# Substitutions in a minibinder directed at ribosomal protein bS20

A lone tyrosine, surrounded by arginines, marks the binding site on small ribosomal subunit protein bS20 from a Deltaproteobacteria bacterium. The binder is a helical design of 92 residues. All structures and binding effects described here are computed, and none has been tested by experiment.

Target sequence: MAHIKSAKKRIRQNEKRRLRNQAVKTRFRNLIKECRLAISAGKKEEAEQVFKKTKSAIARAVSKGVIHKNTGSRYISRLNQLLNRVSQKSQ

Starting binder: SDEDELEKDMFVDELEDMIDRLKEMASVYKEYADKSPDFLEALELKASAEQAEALVVIFKQIIEVVKENDNIEEIKELKKAVKKVYKKVLKQ

Co-folded model of the target and the binder:
């Protein structure tokens, strides 16, 4: 019983370390969601402003080693393609 | 669609986070199983490690399903099921 309790305690301690990385991930994920909502609503200027914030948050996550550079670039590219679709749709 | 591919990419990223945590849990359980002088305690710790490792294998297979599946509604339902299973494992 003592070793089971110690294992669970160490797992909880490891989770506390992950909380900082999780907050960084939560921030850019929420910004991606905001950007997608603005795009789907056709709010081009709002979507562009949120996209700038999203790129910055993703760049910060990459700099901190929270996500790989290739993952960050892929998210930015896919969002940019969605944003371009709003511009073409208004024609 | 680009929106569907973004959804899939973000789900794969979440699955990779879950896999990393499950691998760390398995490693901790194995370490304490090796240290335990109590046979039944060691067996329980080894069983917990094996459960976490089995989920790692399953979640890796789910990543491949997500990458190959074009039906976004099925992927969203799969995401709900994965999160339910993962939460149950964390609450043990």
């Amino acid at each position: 019983m003592a070793h089971i309790k110690s294992a669970k305690k160490r797992i909880r301690q490891n989770e506390k370390r992950r909380l900082r990385n999780q907050a960084v991930k939560t921030r850019f994920r929420n910004l991606i969601k905001e950007c997608r909502l603005a795009i789907s609503a056709g709010k081009k200027e709002e979507a562009e402003q949120v996209f700038k914030k999203t790129k910055s948050a993703i760049a910060r996550a990459v700099s901190k080693g929270v996500i790989h550079k290739n993952t960050g670039s892929r998210y930015i590219s896919r969002l940019n393609q969605l944003l371009n679709r709003v511009s073409q749709k208004s024609q | 669609s680009d929106e569907d591919e973004l959804e899939k990419d973000m789900f794969v990223d979440e699955l990779e986070d879950m896999i990393d945590r499950l691998k760390e849990m398995a490693s901790v359980y194995k370490e304490y199983a090796d240290k335990s002088p109590d046979f039944l305690e060691a067996l329980e710790l080894k069983a917990s490690a094996e459960q976490a490792e089995a989920l790692v294998v399953i979640f890796k297979q789910i990543i491949e399903v997500v990458k190959e599946n074009d039906n976004i509604e099925e992927i969203k339902e799969l995401k709900k099921a994965v999160k339910k299973v993962y939460k149950k494992v964390l609450k043990q």

Initially, binder helix 1 runs from target Tyr75 and its basic neighbours to target Ala7 and Ile11, while helix 2 meets the target's N terminus. Each variant derives from the best design so far, called the parent.

(1) With Glu14→Arg, Arg21→Gln and Ser36→Asn, predicted binding drops. Binder Arg14 brings a positive charge near target Arg29. Gln21 hydrogen-bonds to target Arg18 but gives up a salt bridge to target Glu15, and loop residue 36 leaves target His3. Any of these could contribute, and the starting design remains the parent.

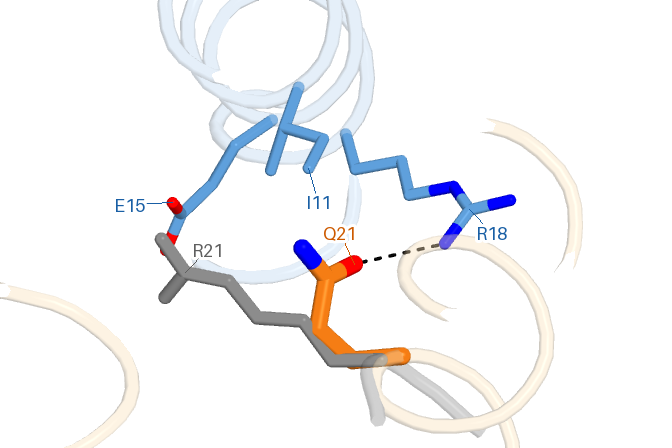
Arg21→Gln beside target Ile11, Glu15 and Arg18, with the old side chain gray, the new one orange and target residues blue. In every panel, a dashed line is a polar contact in that particular model; the text goes by what most predictions agree on, which may be fewer bonds.

(2) According to the model, Asp2→Glu, Val28→Ile and Tyr32→Glu likely enhance binding. Where Tyr32 only packed, Glu32 hydrogen-bonds to target His3 and Ser6 and pairs with target Arg10. Glu2 reaches target Arg78, and the larger Ile28 keeps valine's partners. Added charge complementarity plausibly helps, and all three substitutions are carried forward.

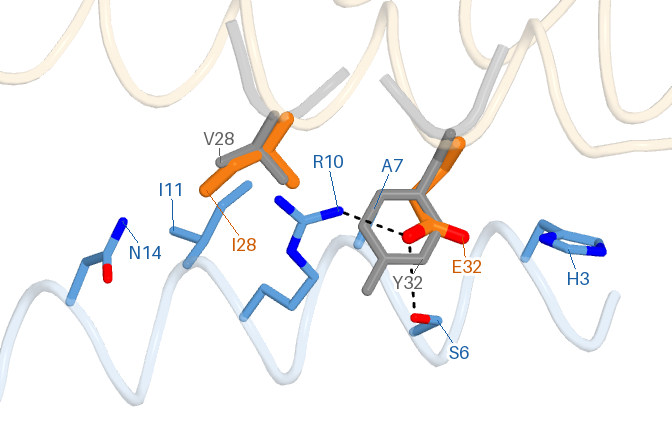
Tyr32→Glu and Val28→Ile with target His3, Ser6, Ala7, Arg10 and Ile11.

(3) Relative to the parent, Glu31→Gln with Glu41→Asp seems to disfavor the modelled complex. Gln31 replaces a salt bridge to target Arg10 with a hydrogen bond. In helix 2, binder Glu41 hydrogen-bonds to the target backbone from Met1 through Ile4, whereas the shorter Asp41 bonds only to Met1. Neither substitution is kept.

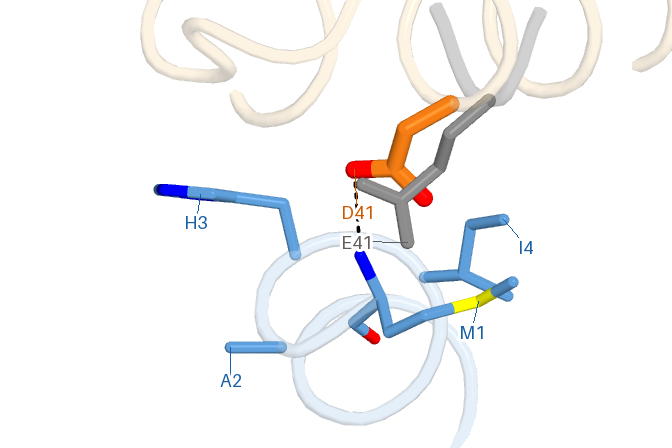
Glu41→Asp at target Met1, Ala2, His3 and Ile4.

(4) Predicted binding by the Glu14→Asp, Glu68→Ser variant surpasses that of the parent. Binder Glu14 merely rests against target Arg29, but Asp14 forms a salt bridge with it, suggesting that the shorter acid places its charge better. Position 68 in helix 2 has no lasting target contact before or after. Both substitutions are retained.

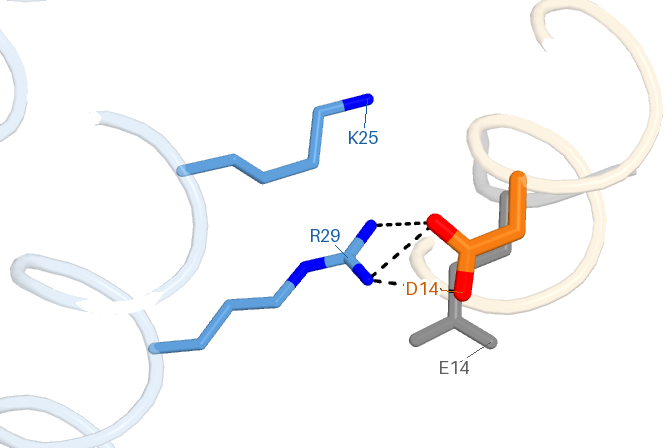
Glu14→Asp near target Lys25 and Arg29.

(5) With Met10→Phe, Met18→Leu and Glu44→Ile, computed binding rises. Phe10 loses methionine's contact with target Ile32 but stays against target Arg29 and Tyr75, whose flat groups may suit an aromatic ring. Binder Asp13 also gains a hydrogen bond to that tyrosine. Ile44 offers target Ile4 a nonpolar partner, while Leu18 lies outside the interface. All three enter the parent, their separate effects unresolved.

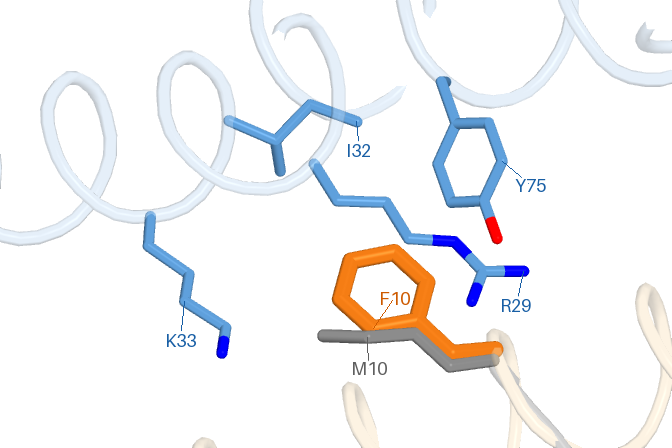
Met10→Phe with target Arg29, Ile32, Lys33 and Tyr75, the old binder superposed on the new pose.

(6) The model indicates that Asp9→Glu, Ala52→Gly and Ile62→Val likely diminish binding. Glu9 keeps the salt bridge to target Arg78 but no longer lies against target Tyr75. Binder positions 52 and 62 make no steady target contact, although smaller residues there might destabilize helix 2. The parent is unchanged.

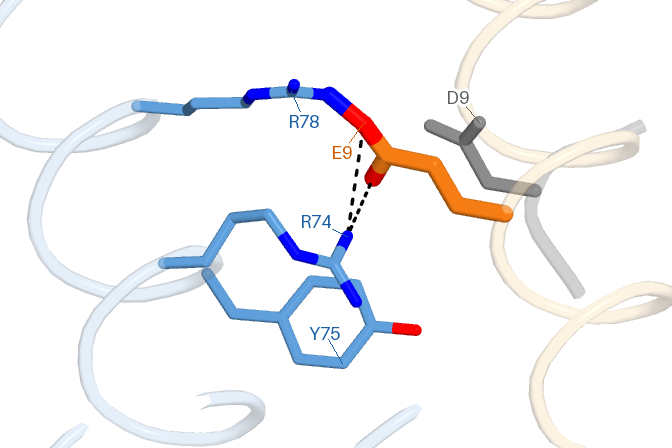
Asp9→Glu beside target Arg74, Tyr75 and Arg78.

(7) Compared with the parent, Leu6→Glu, Asp9→Glu and Lys91→Ala are predicted to disfavor complex formation. Glu6 pairs with target Arg36 but loses leucine's contact with target Ile32. Glu9 now bridges target Arg74 as well as Arg78, while binder Asp13 stops packing against target Tyr75. Binder position 91 has no steady partner. Despite its extra salt bridges, the variant is dropped.

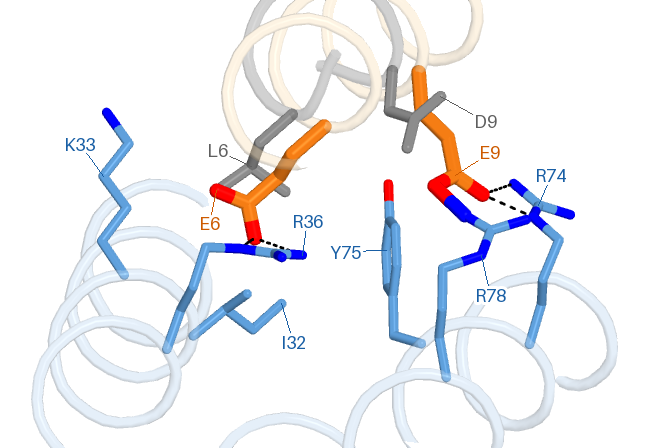
Leu6→Glu and Asp9→Glu with target Ile32, Arg36, Arg74, Tyr75 and Arg78.

(8) Modelled binding by the Asp13→Ser, Ile28→Lys, Glu32→Leu variant trails far behind the parent's. Ser13 forfeits the bonds to target Arg74 and Tyr75. Lys28 leaves the patch formed by target Ala7, Arg10 and Ile11, which probably suits a positive charge poorly. Leu32 touches target Ala7 but cannot reproduce glutamate's polar bonds. None is retained.

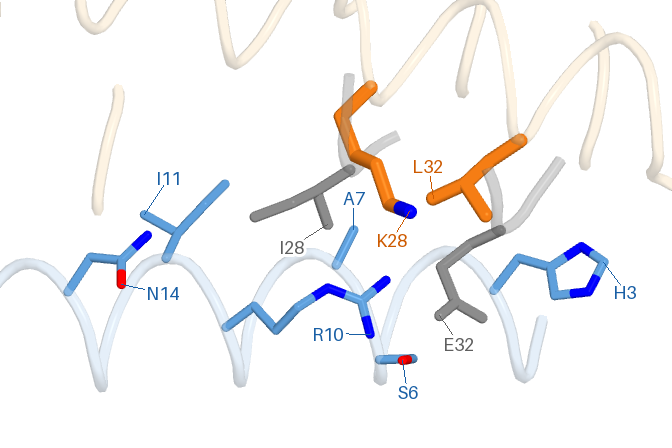
Glu32→Leu and Ile28→Lys with target His3, Ser6, Ala7, Arg10 and Ile11.

(9) With Leu6→Glu and Met25→Ala, binding drops in the model. Glu6 pairs with target Arg36 and this time stays against target Ile32, and Ala25 still touches target Ile11. Alanine presumably buries less surface, and binder Glu7, Leu90 and Gln92 lose contacts with target Lys33, Glu15 and Lys8, respectively. The parent stands.

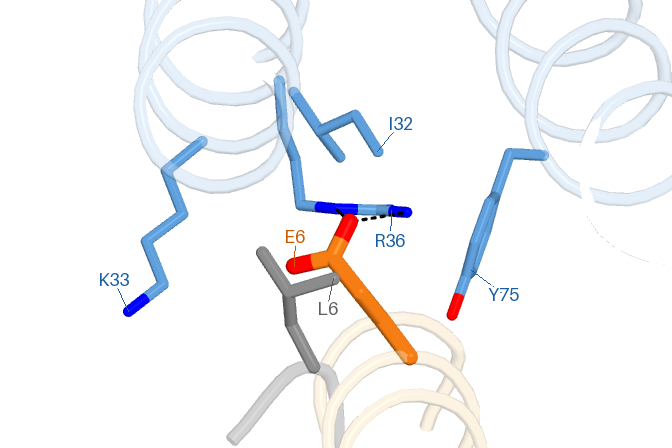
Leu6→Glu among target Ile32, Lys33, Arg36 and Tyr75.

(10) By the model's estimate, Leu6→Asn, Glu32→Asp and Tyr86→Leu likely diminish binding greatly. Asn6 exchanges target Ile32 and Arg36 for Tyr75 and Arg78. Asp32 still pairs with target Arg10 but loses the hydrogen bonds to target His3 and Ser6, perhaps for lack of reach. In helix 3, Leu86 cannot replace tyrosine's hydrogen bond to target Glu15. The variant is set aside.

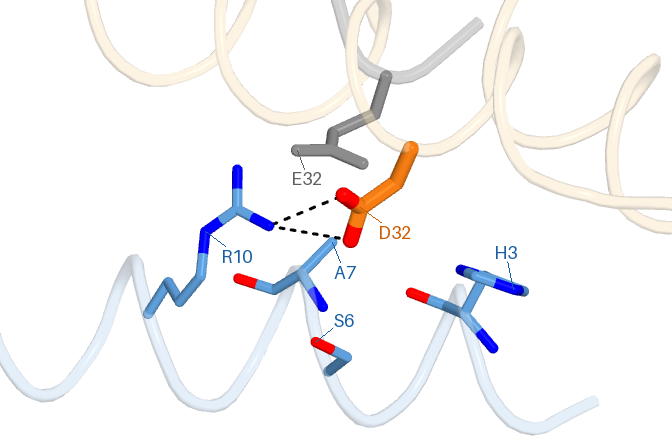
Glu32→Asp beside target His3, Ser6, Ala7 and Arg10.

(11) Relative to the parent, Leu6→Glu with Ser48→Lys seems to strongly disfavor the modelled complex. Glu6 again pairs with target Arg36, and binder position 48 has no steady contact in either form. Binder Glu7 loses its bridge to target Lys33, and Glu41 its hydrogen bond to target Met1. These modest changes do not explain so large a decline. Neither substitution is kept.

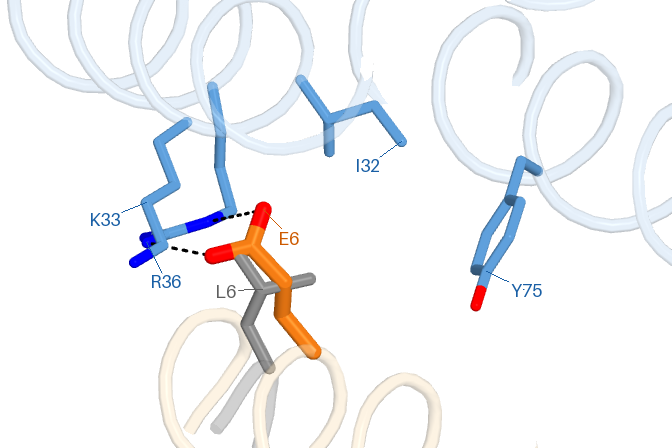
Leu6→Glu with target Ile32, Lys33, Arg36 and Tyr75.

(12) Computed binding by the Asp9→Glu, Ile28→Val variant trails that of the parent. As in variant 6, Glu9 holds target Arg78 but leaves target Tyr75. Val28 meets the same target residues as isoleucine with one carbon fewer. Looser packing at either site could be responsible, and the parent is retained.

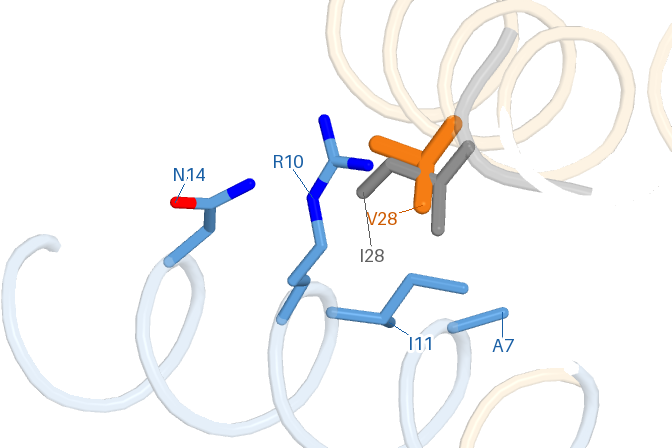
Ile28→Val facing target Ala7, Arg10, Ile11 and Asn14.

(13) With Ile28→Met, Ser36→Arg and Glu41→Ile, predicted binding falls sharply. The binder adopts a different pose in which none of the three positions steadily touches the target. An isoleucine side chain cannot hydrogen-bond to the target's N-terminal backbone as Glu41 does, which may remove an anchor, though this is not isolated. The variant is discarded.

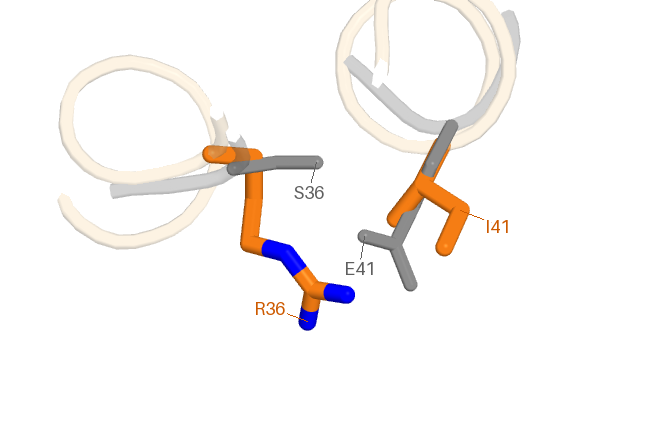
Glu41→Ile and Ser36→Arg, with the old binder superposed on the new pose and no target residue drawn.

(14) According to the model, Leu6→Glu with Glu16→Gly likely has little or no effect on binding. Glu6 preserves both of leucine's packing partners, target Ile32 and Arg36, and adds a salt bridge to the latter. Gly16 gives up only a glancing contact with target Thr71. Glutamate at binder position 6 thus appears tolerable in this combination, but the parent is not replaced.

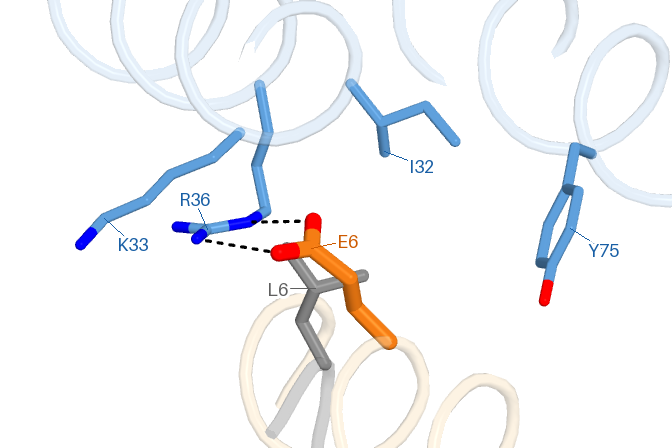
Leu6→Glu near target Ile32, Lys33, Arg36 and Tyr75.

(15) Against the parent, Leu6→Asp, Phe10→Asp and Ile28→Tyr are expected to strongly disfavor complex formation. Asp6 disengages, Asp10 only grazes target Arg29 and Lys33, and the pose shifts, although the bulkier Tyr28 keeps isoleucine's partners. New salt bridges from binder Asp13 and Glu16 to target Arg78 apparently cannot offset the packing and ion pairs lost elsewhere. Nothing is carried forward.

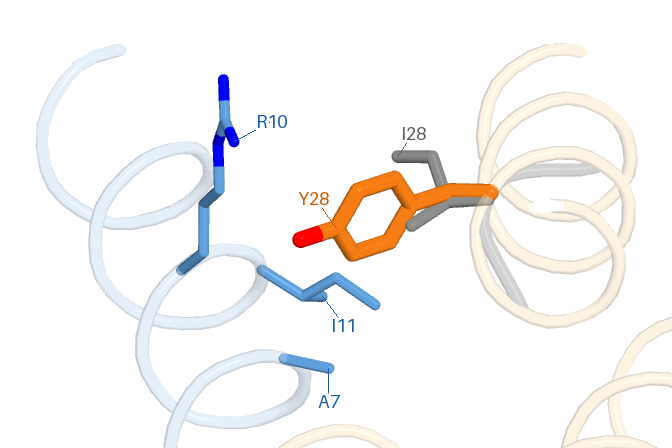
Ile28→Tyr with target Ala7, Arg10 and Ile11, the old binder superposed on the new pose.

(16) Predicted binding by the Glu7→Ile, Ser36→Thr, Leu45→Gln variant falls far short of the parent's. In the parent, Glu7 pairs with target Lys33, Ser36 touches target His3, and Leu45 covers target His3 and Ile4. The variant cannot be placed reliably on the target, so any cost of removing the acid or making position 45 polar is conjecture. The parent stays.

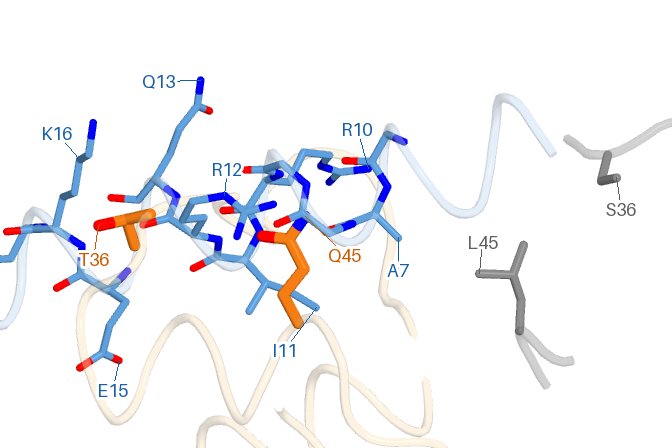
Leu45→Gln and Ser36→Thr, with the variant superposed on the parent's pose and target residues including Ser6, Ala7, Arg10 and Ile11.

(17) With Phe10→Leu, Asp14→Glu and Ile28→Val, modelled binding drops steeply. Leu10 retains target Tyr75 but loses target Arg29. Glu14 barely reaches that arginine, whereas Asp14 bridges both it and target Lys25. Val28 keeps the same partners. Although each exchange is conservative, together they seem to loosen the hold on target Arg29, and none is kept.

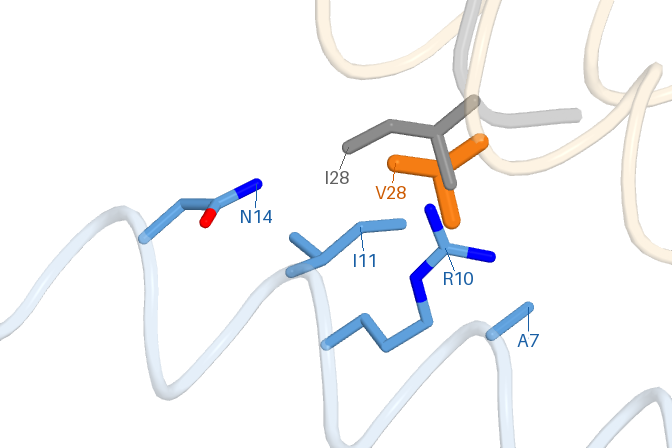
Ile28→Val beside target Ala7, Arg10, Ile11 and Asn14.

(18) The model suggests that Phe10→Glu with Glu16→Asp greatly diminishes binding. Glu10 stays against target Arg29 but loses target Tyr75, and binder Glu7 no longer pairs with target Lys33. Asp16 sheds only a marginal contact with target Thr71, so loss of the aromatic ring is the likelier cause, though it is not tested alone. The parent is retained.

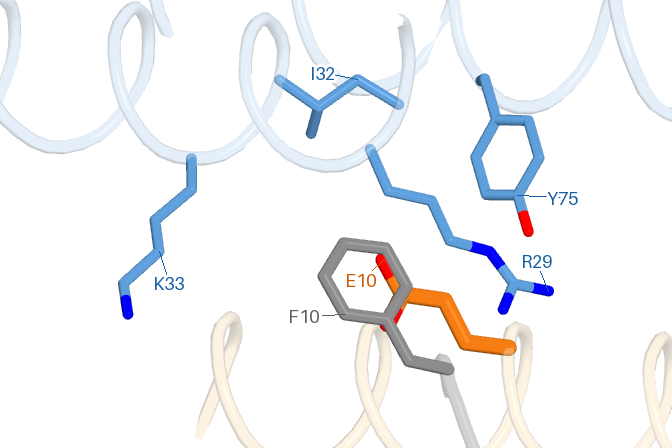
Phe10→Glu among target Arg29, Ile32, Lys33 and Tyr75.

The best design overall is variant 5, which has a confidently modelled interface and is predicted to bind far better than the start. It carries Asp2→Glu, Met10→Phe, Glu14→Asp, Met18→Leu, Val28→Ile, Tyr32→Glu, Glu44→Ile and Glu68→Ser.

Final binder: SEEDELEKDFFVDDLEDLIDRLKEMASIYKEEADKSPDFLEALILKASAEQAEALVVIFKQIIEVVKSNDNIEEIKELKKAVKKVYKKVLKQ

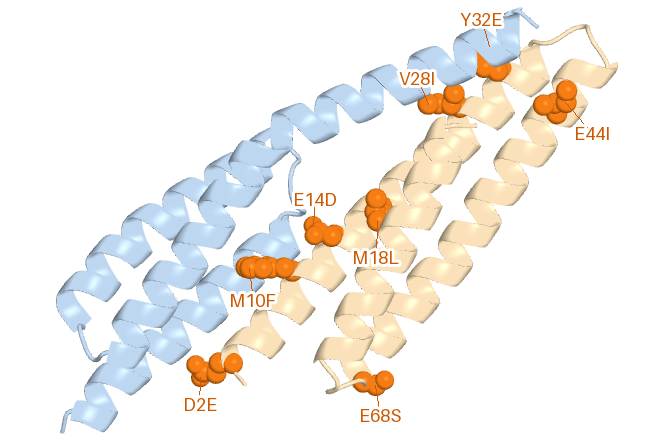
The final complex, with the target pale blue, the binder pale orange and side chains that differ from the start as orange spheres.

Because substitutions come in groups, preferences at single positions are inferences. The predictions favor an acidic helix 1 with side chains of particular lengths: aspartate at binder positions 9, 13 and 14, facing target Arg78, Arg74 and the Lys25/Arg29 pair, and glutamate at 31 and 32, facing target Arg10. They also favor binder Glu41 against the target's N-terminal backbone and Tyr86 beside target Glu15.

Between these polar sites, the predictions favor nonpolar packing: binder Phe10 on target Arg29 and Tyr75, Met25 and Ile28 on target Ile11, and Ile44 and Leu45 on target Ile4. No variant replacing binder Leu6, beside target Ile32, improves on the parent. The models argue against positive charge at binder positions 14 and 28, against shortening or removing the acids at 32 and 41, and against trading the ring at position 10 for an acid, however basic the target surface is.